The target is a Rieske domain-containing protein from Flavobacteriaceae.

Target sequence: MKKNIFFIAFIFTLLGCGSDESFDNNPYLATPSFKYAINLELPKYANINNPGSAIYVNEPYVGISGVFVYNYGGGSFTAWEAACPNHIPDNDCRRMDLSSPIVTCPCDDYKYDLLTGGALADQEDDKKYYPLQAYHVRYSASTNVITISN

Starting binder sequence: SVKRLRRILRRLRKMMRMVVHMMREVDAMLKRSGGGDKELQEMQEMLKRMMRALGRMIRKVQRMILEALDNN

Predicted starting complex, target first:
Amino acid sequence: MKKNIFFIAFIFTLLGCGSDESFDNNPYLATPSFKYAINLELPKYANINNPGSAIYVNEPYVGISGVFVYNYGGGSFTAWEAACPNHIPDNDCRRMDLSSPIVTCPCDDYKYDLLTGGALADQEDDKKYYPLQAYHVRYSASTNVITISN
Amino acid sequence: SVKRLRRILRRLRKMMRMVVHMMREVDAMLKRSGGGDKELQEMQEMLKRMMRALGRMIRKVQRMILEALDNN
Repeated sequence: MKKNIFFIAFIFTLLGCGSDESFDNNPYLATPSFKYAINLELPKYANINNPGSAIYVNEPYVGISGVFVYNYGGGSFTAWEAACPNHIPDNDCRRMDLSSPIVTCPCDDYKYDLLTGGALADQEDDKKYYPLQAYHVRYSASTNVITISN
Repeated sequence: SVKRLRRILRRLRKMMRMVVHMMREVDAMLKRSGGGDKELQEMQEMLKRMMRALGRMIRKVQRMILEALDNN
């Protein structure tokens, strides 16, 4: 009963209006439209199979500068835009460098945690740090396929 | 207040790290047992729900911090 009331976070989701977090909040990044399937049985994706691992997906029209996919374990994944969220993508700073669970922009040296998408320095008082741009992820255990989309 | 929101965000991040760590341990136990243990499967499903809830709360608090900074 009380546990159902906690999971009836409907009140909280209603307050948040739910599904707008990945849309239109970043002044530097476009919001591309795409859908891409990742077959985890392919050898090139074998490194994503362990919890805590991440891969960089670099395919045409997938994200702005590609997508980092992070494995939480248990068939749970998240997907993040590879372009730095705190400046317009440019020649020297088109995408971040991946060292799971951290990604680093090579130009401003800002670091982000793939677990939450947040900048490590967002506790600083006087700076505004946009978090990583999130994309939708769906995992199908029966086909062992991750679908990332926006 | 931004200070309070940042404190909340810090606590949520700690909770997410703990849940993800527990998921890694459950995955390892399931691999050792061949994947059939019902208690471990139920724990994994609970951890998935917790991760989704924490993720939503973290993103919401991140948005609230940005909005608070824009208003000041």

All structures and binding effects here, however reasonable they seem, are computed rather than measured.

## Mutant 1: R6E, M16R, I58S

In the starting binder, the first baseline, R6 contacts target D122 and Q123, M16 grazes target L115 and T116, and I58 rests on T116. What do these mutations do together?

Result: They are predicted to weaken binding greatly, and no reliable pose emerges. Acid near D122 or lost hydrophobic contact could be responsible.

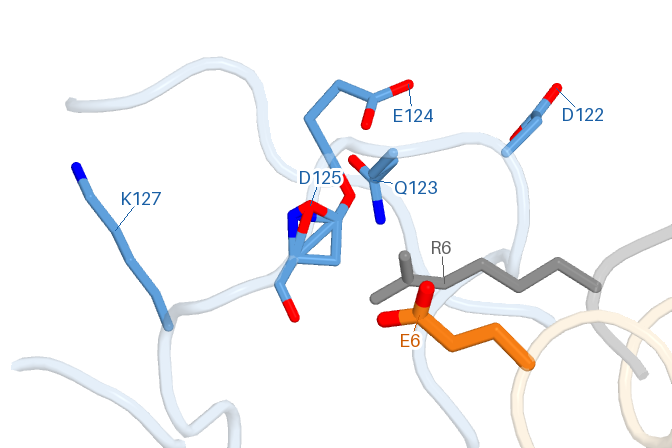
R6E near target D122 and Q123, with the old side chain gray, the new orange and target residues blue. Throughout, dashed lines are the polar contacts of just the one model drawn; the description keeps to bonds found in a majority of the models.

## Mutant 2: R24H

Binder R24 hydrogen-bonds to target Y70. How does histidine compare?

Result: R24H is predicted to strengthen binding and becomes the baseline. H24 gives up that bond and lies against target P51, where a compact ring may fit better than a long, charged chain.

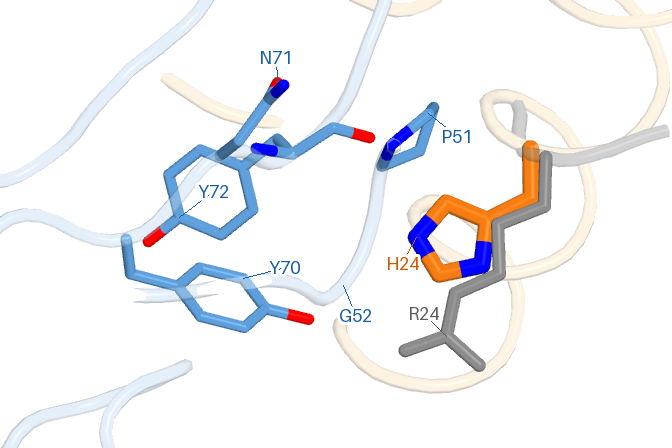
R24H near target P51 and Y70.

## Mutant 3: H24F, D27I, Q44Y

Binder H24 and D27 touch target P51, D27 hydrogen-bonds to the target's G74 backbone, and Q44 touches G74. Do more hydrophobic residues suit this patch?

Result: Predicted binding weakens sharply. F24 still meets P51, I27 meets target G73 and G74, and Y44 bonds to G74, but binder positions 27 and 48 lose their G74 hydrogen bonds. Those losses may contribute, though no mutation is isolated.

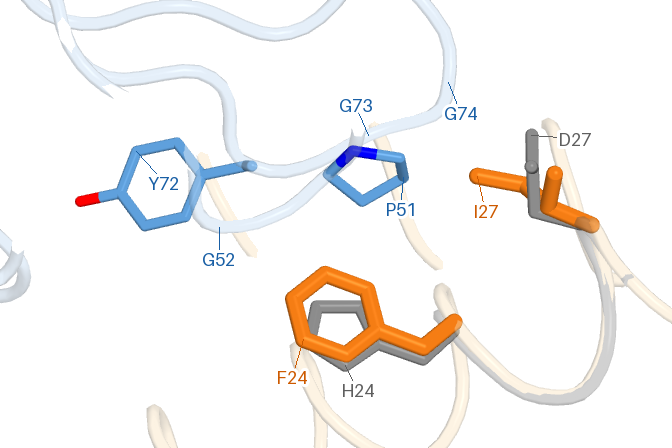
H24F and D27I near target P51, G73 and G74, with the old binder overlaid on the new pose.

## Mutant 4: M51F

Binder M51 sits against target Y72. What happens with an aromatic ring here?

Result: M51F is predicted to weaken binding. F51 still reaches Y72, but binder M23 and Q44 lose contact with target G73 and G74, respectively. The bulky ring may hold its neighbours away.

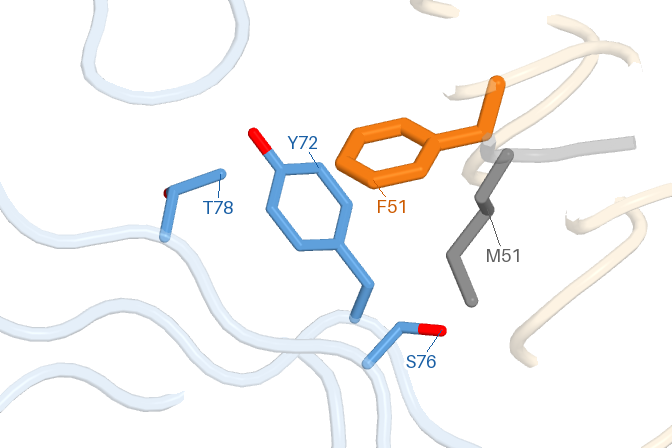
M51F beside target Y72.

## Mutant 5: M23K

Binder M23 covers target G73. Can lysine take its place?

Result: The model predicts much weaker binding and finds no dependable pose. Glycine offers no side chain to pair with, so burying a charge against it is probably costly.

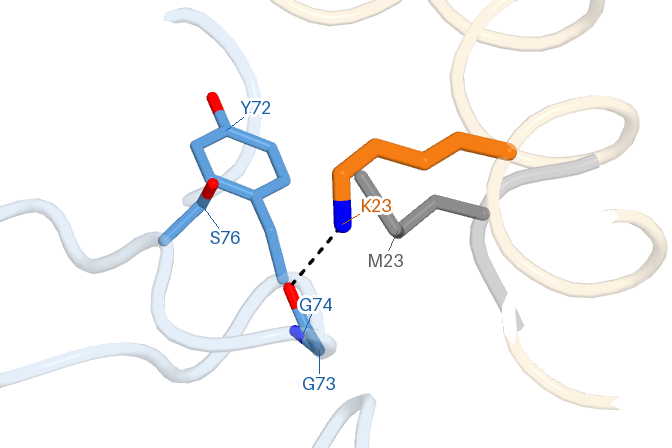
M23K near target G73 and G74.

## Mutant 6: L66G

Binder L66 leans on target K128 and Y130. Does its side chain matter?

Result: Removing it is predicted to weaken binding. G66 only brushes K128. The likely costs are lost hydrophobic contact and a less stable helix.

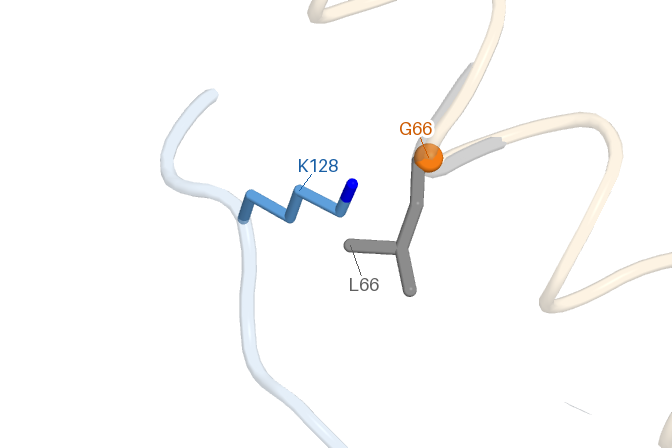
L66G near target K128, with the old binder overlaid on the new pose.

## Mutant 7: M16L, H24Y, L69N

Binder M16 touches target T116, H24 touches target P51, and L69 touches target D126 and K128. How does this combination fare?

Result: It is predicted to weaken binding substantially. Y24 keeps P51 and adds hydrogen bonds to target Y70 and the G52 backbone, but L16 and N69 only skim the target. Looser packing may outweigh the new bonds.

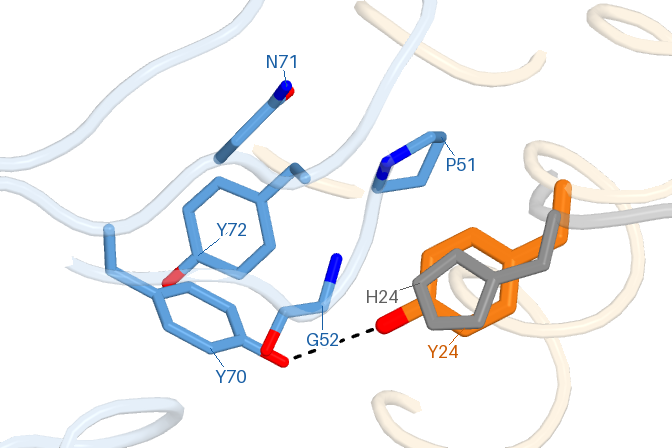
H24Y near target P51, G52 and Y70.

## Mutant 8: I58L

Binder I58 rests on target T116. Does moving the side chain's branch make a difference?

Result: Predicted binding is essentially unchanged, and the baseline stays. L58 also meets T116, suggesting that either hydrophobic shape serves.

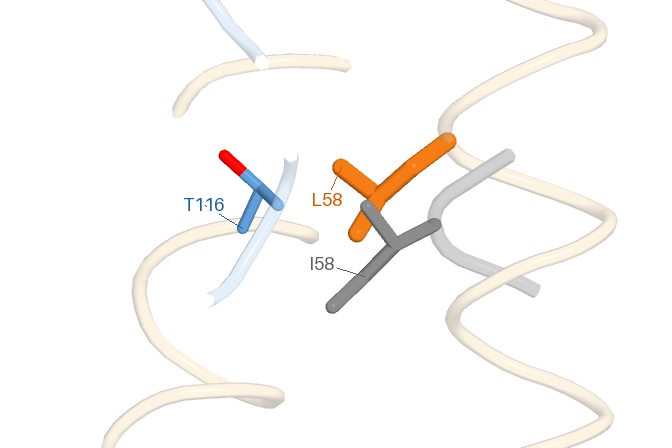
I58L beside target T116.

## Mutant 9: R13I, M23F, D27S

Binder R13 and D27 hydrogen-bond to the backbones of target A119 and G74, respectively, while M23 covers target G73. What follows from replacing them?

Result: A large weakening of binding is predicted. F23 keeps G73, but I13 only grazes target T116 and S27 has no lasting contact. The lost backbone bonds are plausible causes, though their effects cannot be separated.

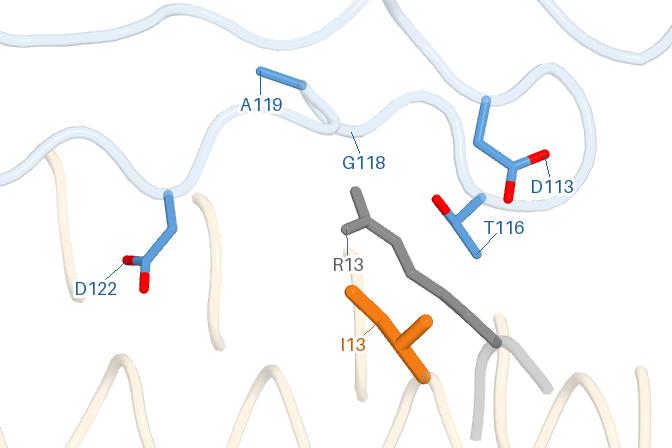
R13I near target T116, A119 and D122.

## Mutant 10: R63I

Binder R63 forms a salt bridge with target D24. What if it becomes hydrophobic?

Result: R63I is predicted to leave binding about the same and is not kept. I63 settles against target F23, and binder R13 gains a salt bridge to target D113, perhaps offsetting the loss.

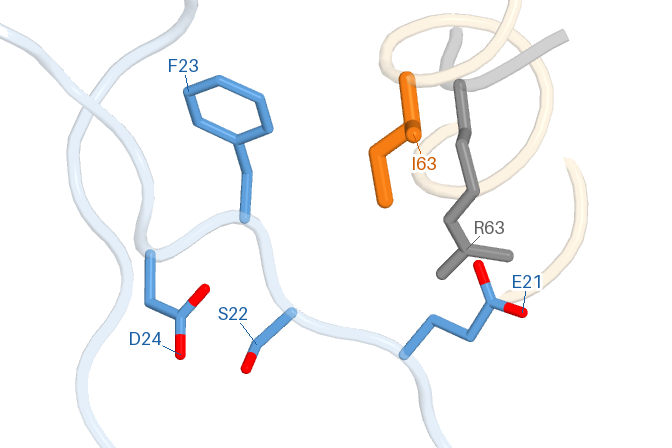
R63I near target F23 and D24.

## Mutant 11: V20R, K48A, L69A

Binder V20 nestles against target Y72 and L115, K48 hydrogen-bonds to the target's G74 backbone, and L69 touches target D126 and K128. How does the interface respond?

Result: The pose shifts, and binding is predicted to weaken markedly. R20 reaches target Y70, P101 and L115, while both alanines lose most or all contact. Arginine may be too large for valine's site, but the alanines could also be responsible.

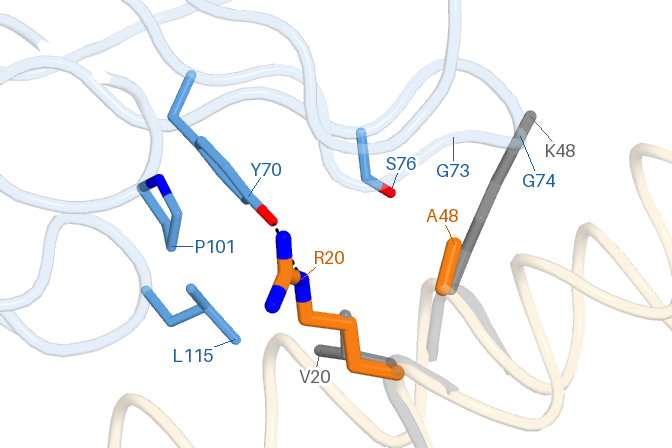
V20R and K48A near target Y70, G74 and L115, with the old binder overlaid on the new pose.

## Mutant 12: H24E

Binder H24 lies against target P51. Would glutamate do as well?

Result: H24E is predicted to weaken binding. E24 still touches P51, so that contact alone does not explain histidine's advantage. A full charge may be unwelcome here, which would also fit the original arginine.

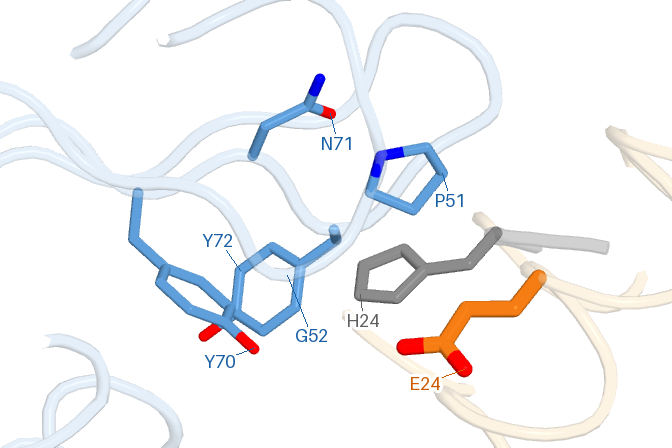
H24E near target P51 and Y70.

## Mutant 13: R13K

Binder R13 hydrogen-bonds to the target's A119 backbone. Does the type of positive side chain matter?

Result: Lysine is predicted to strengthen binding, making this mutant the baseline. K13 keeps the bond and adds a salt bridge to target D122 and a hydrogen bond to target Q123. Its smaller tip probably fits this loop more easily.

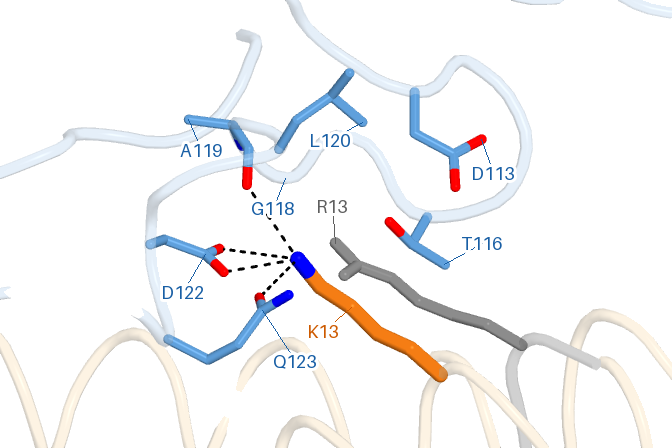
R13K near target A119, D122 and Q123.

## Mutant 14: R17Y, M51I, L66I

Binder R17 grazes target L115, M51 meets target Y72, and L66 meets target K128 and Y130. What is their combined effect?

Result: The mutations are predicted to strengthen binding, and all enter the baseline. Y17 lies against target L115 and D113 and hydrogen-bonds to D113, while both isoleucines preserve the earlier contacts. Binder V19 gains target I8, and binder M43 and M46 gain target I5. Added hydrophobic contact may help, but no single mutation can take the credit.

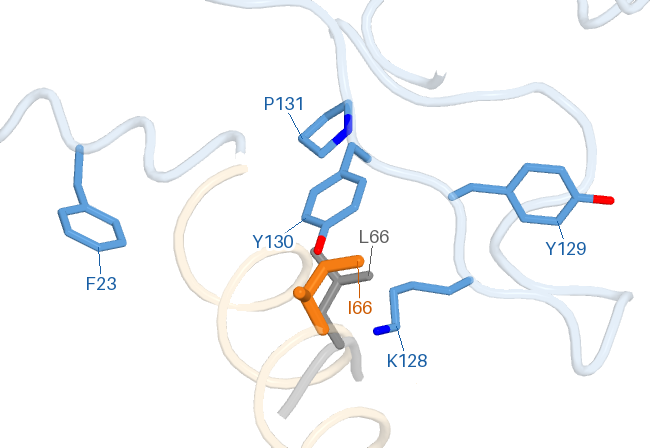
L66I near target K128 and Y130.

## Mutant 15: L69Q

Binder L69 rests on target K128. How does a polar replacement fare?

Result: Little change in binding is predicted, so leucine stays. Q69 keeps K128 and hydrogen-bonds to the backbone of target D126 and K127. Lost contacts with target I8 and I11 elsewhere may cancel any gain.

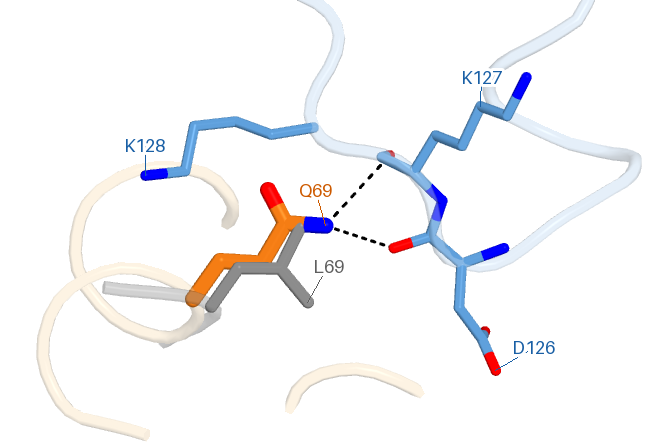
L69Q near target D126, K127 and K128.

## Mutant 16: D70N

Binder D70 forms a salt bridge with target K128. Is the charge needed?

Result: Predicted binding holds roughly level, and the baseline stands. N70 hydrogen-bonds to K128, apparently an adequate substitute.

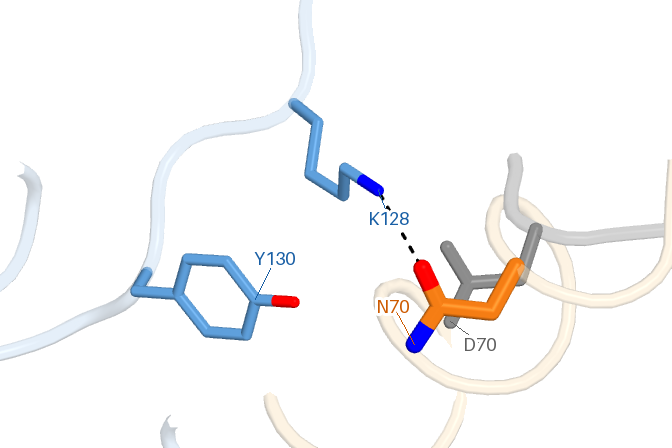
D70N near target K128 and Y130.

## What the target favors

The best design is mutant 14, carrying R13K, R17Y, R24H, M51I and L66I. It is predicted to bind much more strongly than the start, with a confidently modelled interface.

Final binder sequence: SVKRLRRILRRLKKMMYMVVHMMHEVDAMLKRSGGGDKELQEMQEMLKRMIRALGRMIRKVQRMIIEALDNN

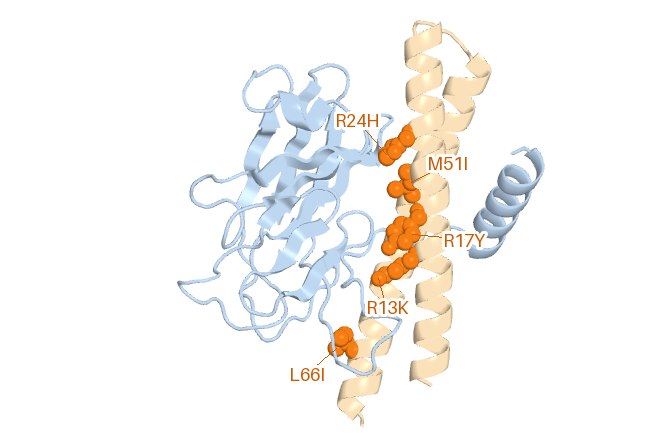
The final complex, with the target pale blue, the binder pale orange and mutated side chains as orange spheres.

The predictions favor hydrophobic side chains of moderate size at binder positions 20, 23, 51, 58 and 66, facing target L115, G73, Y72, T116 and Y130, respectively. Binder methionines also cover the target's helical stretch from I5 to L15, though that patch is not tested directly.

Among polar residues, they favor binder K13 at target A119 and D122, and binder H24 at target P51. Binder Y17 at target D113 and binder D27 at target G74 look useful, but neither is tested alone. Binder positions 63, 69 and 70 tolerate some changes in chemistry.

In the binder, the predictions argue against lysine at 23, glutamate or arginine at 24, phenylalanine at 51 and glycine at 66. They also caution against trading existing packing for new hydrogen bonds.